# Minibinder design against an Asgard exosome protein

Target, an exosome protein from the Asgard group: MPVKEDPIQIKEIQFSTSAHATEDLQKVREALLNLLPEHLREKVEVRDTLITGHAGNEIHLLELKVSQKKAVKEILTYLGEQLNEYDAEKLGEEFEARIDQANCFYLRLNKQAAYTGQLVVDDSDNTIRLMIKFIIYKPNPTLIPKTLAAFGIIKKD

Starting binder: GGKLSKEVREYGKKISSDRLISKSAEFLRYLQENASKEDVEEFNDAFADFLEIFDRMAPNNKEKYRKAMYDLLEVFERLAKKQGFDVLDLLQ

Predicted complex (target, then binder):
């Protein structure tokens, strides 16, 4: 019999954050890279888009996008290992609020904690934004939650 | 001037701020290579204003978020049309 196609794929992971004029750009860049397994940090490119407002205020938008299947899996595994159980439970409880119609799952991480090497979910201001994009080949509302749970990103009871 | 189309206003109710930021950065990079300095500056102003409000405001200041978001979308739609794009295609 032919091999059954996987009903779900993880298309990509995106991280983004802003470094405002009052922030240290290199520290913000380091906070972003700390969200990755150490061996990947030298292999990715952080895109830096300079945005200059009318008052001369400079904002650096730092973006990191990973779509290679092996790296995506390594990053999701790392996130699940580093998130504490309380945050994983919170993400699971809030799943419906964090998934959109394009099958993108959203969470935000504390920027200062990330700089110190800690992954802490934080829905306040001035955070690192993370988006995980899924492709669903067979309609089934449990596929994304089960996948996230398998990586340890959410905790379902 | 300054009028956001009904279609884009309705889409603005559904778009996540994270998606808006990502697509705005892509469009800014496009404008930097393809548009006048004045158009780039106008988009920069709207985008910077949005980011300042989005990153610096408490979550309960929804009216400032909504205004800044719609101001950005208005400029985005106008400049996209000037460049030959439908902004809704760019925001997907």

The site is a face of the target's strands, with hydrophobic Ile51, Ile59 and Leu61, basic Arg108 and Arg129, and His20 and His54 on flanking loops. The binder meets it mainly through helices 2 and 3. All structures and binding effects here are computed, not measured. Each round mutates the baseline, the best binder so far.

## Round 1

Bottom line on Ser16Phe, Ile21Trp and Asp55His: much poorer predicted binding. Both new helix 2 and loop aromatics add packing. But Asp55, in helix 3, had a salt bridge to target Arg129 and hydrogen bonds to target Ser18 and His20. Histidine loses these, which may outweigh the added packing.

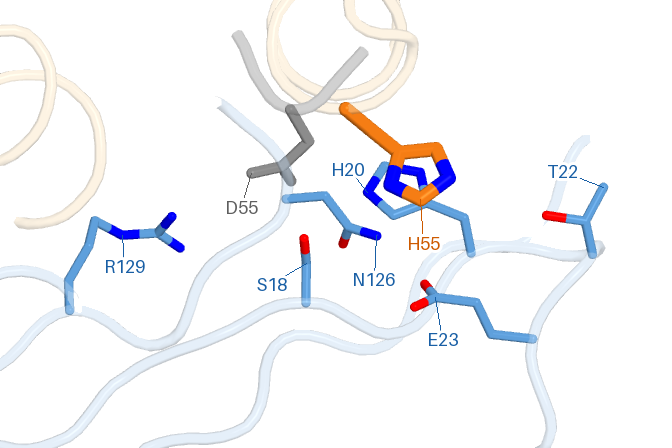
Asp55His near target Ser18, His20, Asn126 and Arg129, with the old side chain gray, the new one orange and target residues blue. These views use one predicted model apiece and draw its polar contacts as dashes; only those that persist from model to model count as bonds in the text.

## Round 2

The Asp45Glu, Asp55Asn and Met57Asp variant is predicted to engage the target far less strongly than the baseline. Asn55 keeps the hydrogen bonds to target Ser18 and His20 but, being neutral, cannot form the salt bridge. Binder Asp18 also trades target Arg108 for Arg129, so the cost may be shared.

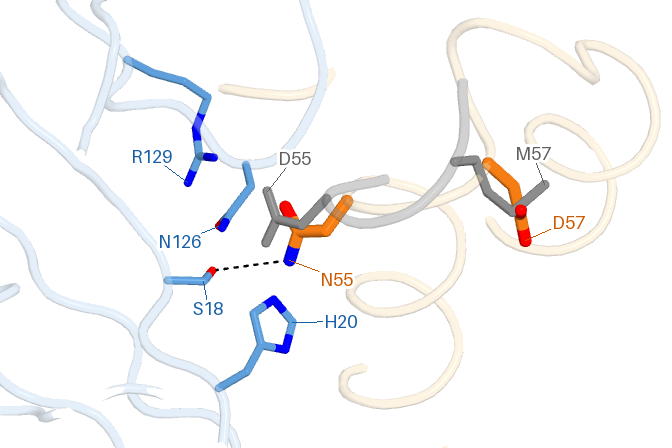
Asp55Asn and Met57Asp with target Ser18, His20, Asn126 and Arg129.

## Round 3

Following Arg29Phe, Glu52Asp and Arg56Phe, modelled binding is reduced. Phenylalanine at 29, in helix 2, gives up a salt bridge to target Glu63 and a hydrogen bond to target Thr49. The shorter Asp52 still bonds to target Asn57 but leaves target Ile59.

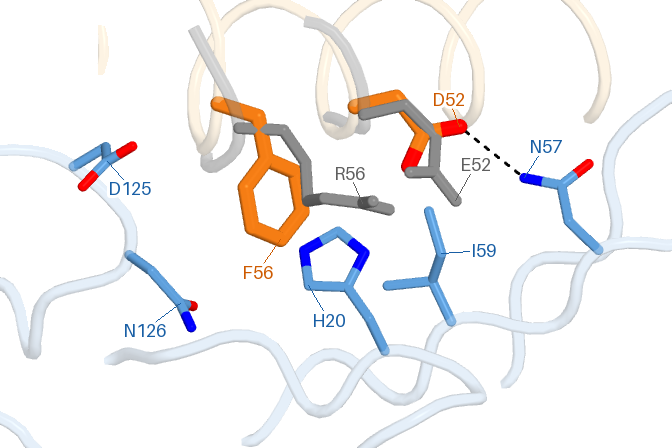
Glu52Asp and Arg56Phe with target His20, Asn57, Ile59 and Asn126.

## Round 4

With Ala25Asp, Gln32Asn and Arg56Gln, the binder's predicted grip loosens. Asp25 bonds to target Thr49 but puts a negative charge beside target Glu63, and binder Arg29 loses both of those partners. Repulsion is a plausible cause.

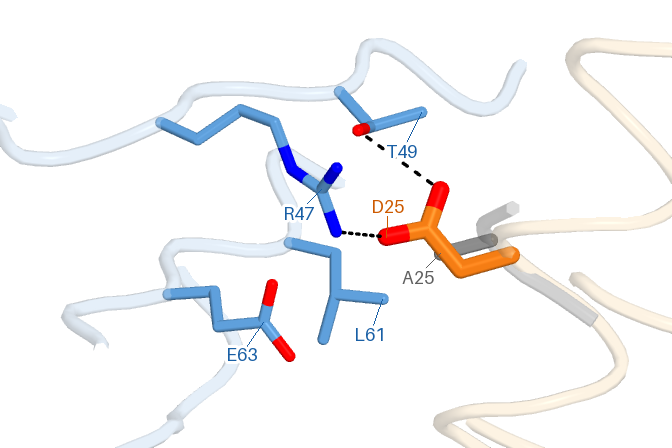
Ala25Asp with target Arg47, Thr49, Leu61 and Glu63.

## Round 5

From what the model says, Asn44Gly, Glu52Lys and Asp55Asn together likely diminish binding. Three helix 3 anchors lapse: position 44's bond to the target Thr52 backbone, 52's bond to target Asn57, and 55's salt bridge. The binder shifts position.

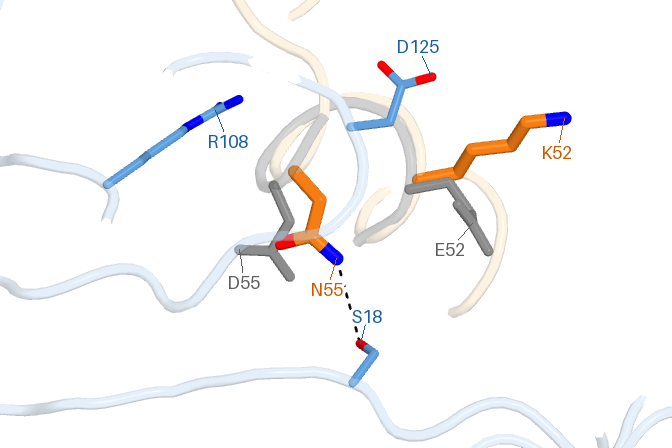
Asp55Asn and Glu52Lys near target Ser18, Arg108 and Asp125, with the old binder overlaid on the new pose.

## Round 6

The Arg19Glu, Leu51Gln and Met57Leu changes seem to hurt predicted binding. Reversing the charge at 19 swaps target Asp100 for Lys133 as a partner, and binder Asp18 loses its bridge to target Arg108. Gln51 bonds to target Ser18 but sets a polar amide against target Ile51 and Ile59, possibly a poor trade.

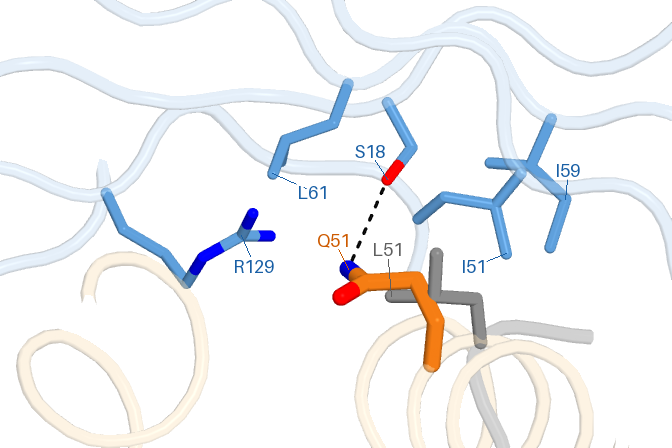
Leu51Gln with target Ser18, Ile51, Ile59, Leu61 and Arg129.

## Round 7

Bottom line on Val8Thr, Ala25Gly and Asp45Ala: improved predicted binding, and all three enter the baseline. Position 8 lies away from the interface, and Gly25 only grazes target Leu61. Ala45 still rests against target His54 but drops the hydrogen bond to its backbone. The contacts do not explain the gain.

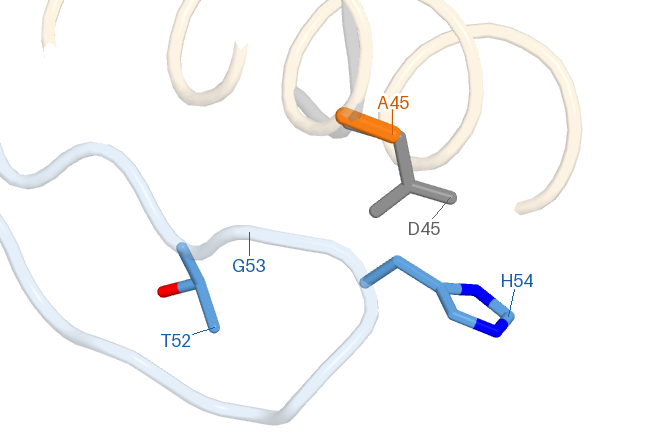
Asp45Ala with target Thr52, Gly53 and His54.

## Round 8

The Tyr11Ile, Gln32Lys and Asn60Lys variant is expected to engage the target less strongly than the baseline. None of these positions makes firm contact before or after. The effect may be indirect, since binder Ile21 and Leu51 come away from target Leu61 and Ile59, respectively.

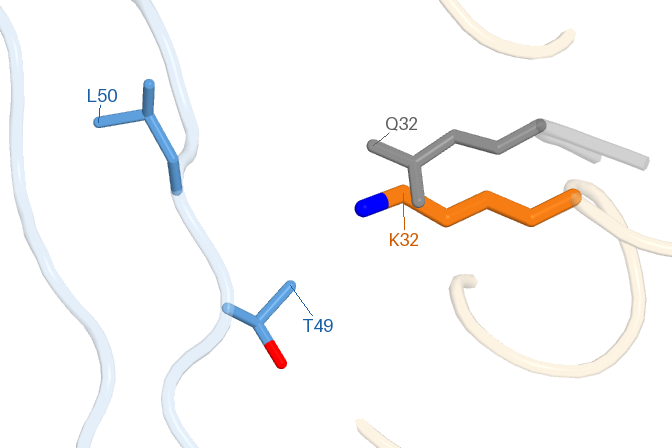
Gln32Lys with target Thr49 and Leu50.

## Round 9

Following Ser17Glu, Phe47Ile and Asp55Gln, computed binding is sharply reduced. Gln55 retains only the backbone bond to target Asn126, losing the aspartate's side-chain network. Glu17 drops the hydrogen bond to target Arg108, and the smaller Ile47 reaches target Ile51 but no longer Leu61.

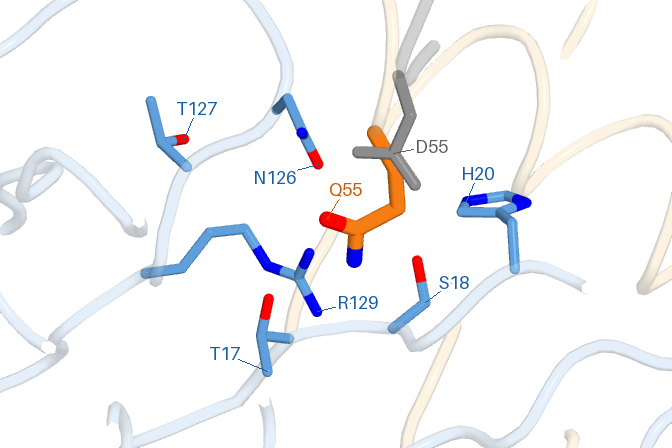
Asp55Gln with target Ser18, His20, Asn126 and Arg129.

## Round 10

With Arg19Ile, Ile21Trp and Met57His, the modelled grip loosens. Ile19 replaces the salt bridge to target Asp100 with nonpolar contact. Trp21 adds target Thr17 to its neighbours, while binder Asn44 loses its bond to target Thr52. The bulky ring may disturb how the helices sit.

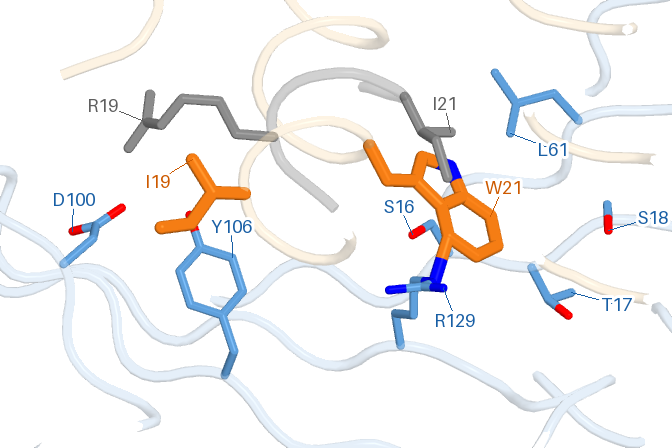
Ile21Trp and Arg19Ile with target Thr17, Leu61, Asp100, Tyr106 and Arg129.

## Round 11

From what the model says, Leu28Arg, Arg29Asn and Ala48Met likely diminish binding greatly. The binder cannot be placed reliably, so its new contacts are unknown. Asn29 cannot form the salt bridge to target Glu63, and methionine may crowd the spot where Ala48 sat near target Ile51 and Gly53.

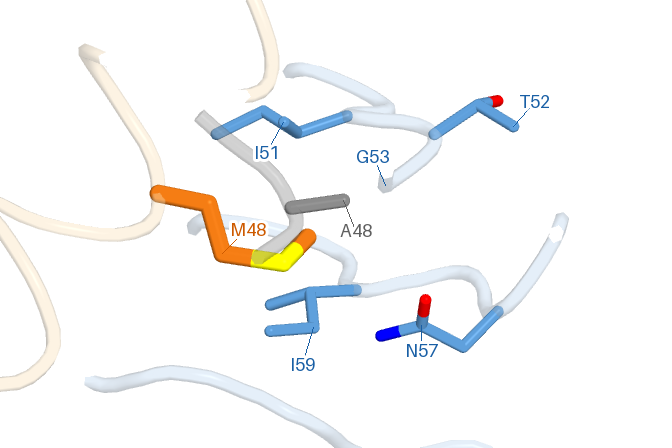
Ala48Met with target Ile51, Thr52, Gly53, Asn57 and Ile59.

## Round 12

The Gln32Glu, Ala45Asn and Ala48Leu changes seem to hurt predicted binding. Glu32 stays peripheral, Asn45 restores the bond to the target His54 backbone, and Leu48 presses on target Ile51, Gly53, Ile59 and their neighbours. More contact does not help here, perhaps because leucine overfills the space.

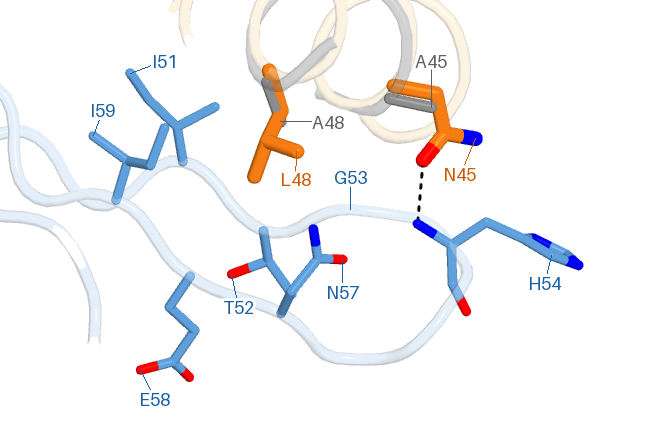
Ala48Leu and Ala45Asn with target Ile51, Gly53, His54 and Ile59.

## Round 13

Bottom line on Asp18Glu, Arg19Lys and Ala48Ser: predicted binding essentially unaffected, so the baseline stays. Glu18 preserves the salt bridge to target Arg108, and Ser48 touches as lightly as alanine. Lys19 loses the bridge to target Asp100, suggesting that it is dispensable, though the repulsion from target Lys133 goes too.

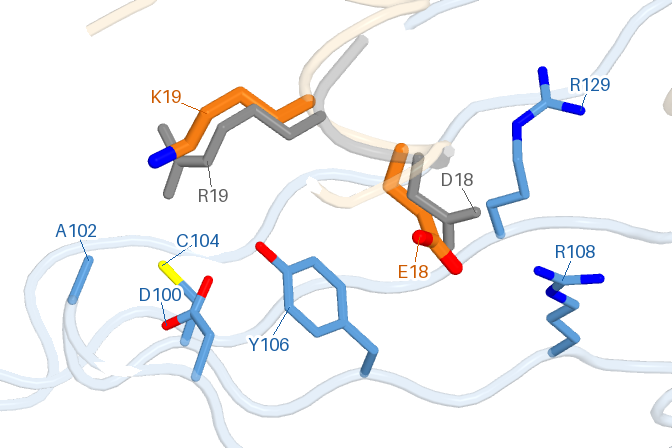
Asp18Glu and Arg19Lys with target Asp100, Tyr106, Arg108 and Arg129.

## Round 14

The Ser22Ile, Phe54Tyr and Ala58Gly variant is predicted to engage the target more strongly, and becomes the baseline. In helix 2, Ile22 exchanges a hydrogen bond to target Gln14 for hydrophobic packing on target Met131, while binder Glu26 takes over Gln14. Tyr54 eases away from target Arg108 and Arg129, and Gly58 brushes target Ser124 and Asp125. The Met131 contact is a plausible contributor, but is not tested alone.

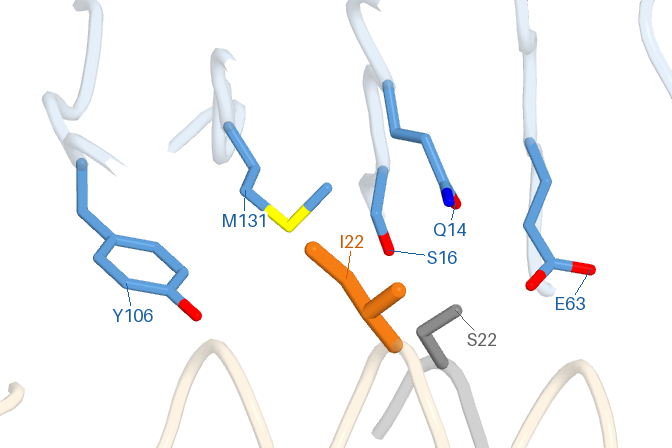
Ser22Ile with target Gln14, Tyr106 and Met131.

## Round 15

Following Ile22Thr, Ala48Glu and Asp55Asn, predicted binding is greatly reduced. Thr22 leaves target Met131, and Asn55 again forfeits the bridge to target Arg129. Glu48 bonds to the target Gly53 backbone but brings a charge against target Ile59. Any of these could contribute.

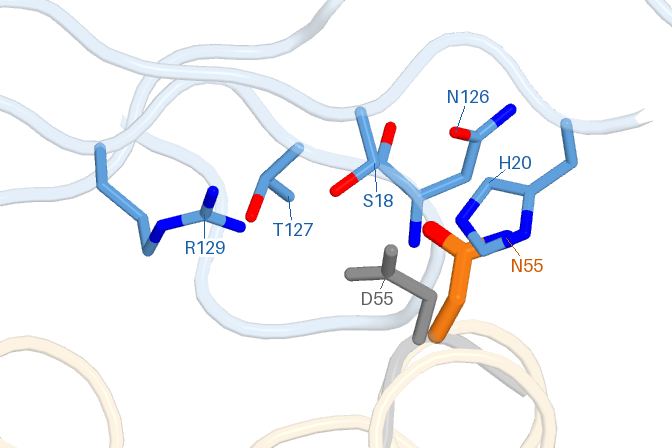
Asp55Asn with target Ser18, His20, Asn126 and Arg129.

## Round 16

With Ile22Leu, Ala45Arg and Ala48Glu, the computed grip loosens severely. Leu22 keeps target Met131 and Arg45 keeps target His54, although binder Asp49 loses its bonds to that histidine and binder Glu26 its bond to target Gln14. Glu48, a large charged group between target Ile51 and Ile59, is a likely suspect.

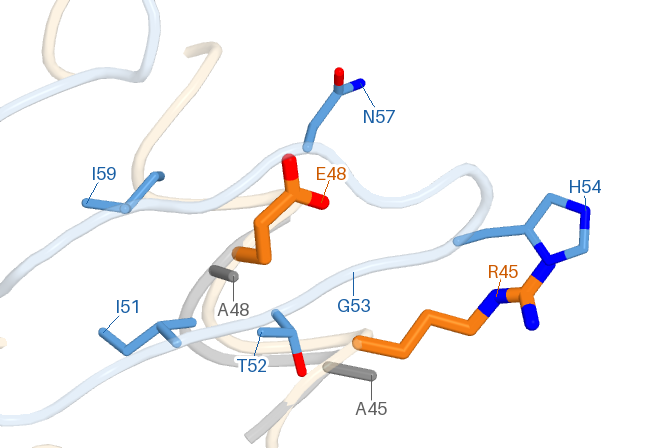
Ala48Glu and Ala45Arg with target Ile51, Gly53, His54 and Ile59.

## What the target wants

The best design comes from round 14 and carries Val8Thr, Ser22Ile, Ala25Gly, Asp45Ala, Phe54Tyr and Ala58Gly. It is predicted to bind better than the start, with a confidently modelled interface.

Final binder: GGKLSKETREYGKKISSDRLIIKSGEFLRYLQENASKEDVEEFNAAFADFLEIYDRMGPNNKEKYRKAMYDLLEVFERLAKKQGFDVLDLLQ

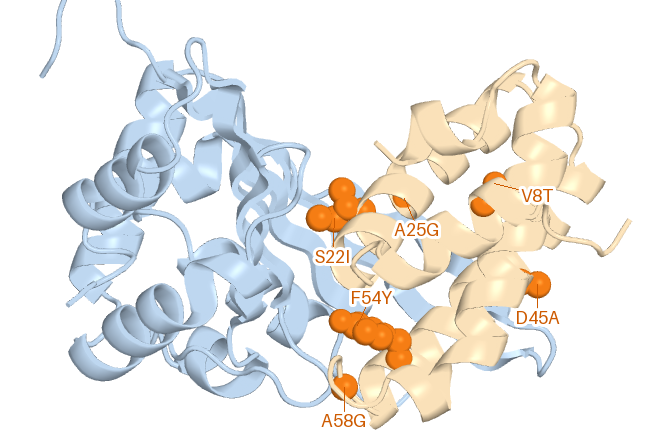
The final complex, with the target pale blue, the binder pale orange and the side chains that differ from the start as orange spheres.

Mutations always came in groups, so single-position preferences are inferences. The predictions most consistently favor binder Asp55, which bridges to target Arg129 and bonds to target Ser18 and His20; every variant replacing it fares worse. They also favor an acid at binder position 18 for target Arg108, and binder Arg29 for target Glu63.

The hydrophobic contacts appear to suit binder Phe47 against target Ile51 and Leu61, and binder Ile22 against target Met131. Binder Asn44, Asp49 and Glu52 supply hydrogen bonds to target Thr52, His54 and Asn57, respectively.

The predictions favor small residues at binder positions 25, 45 and 48, with alanine or serine at 48. They argue against an acid at 25, bulk or charge at 48, and tryptophan at 21, even where these add contacts.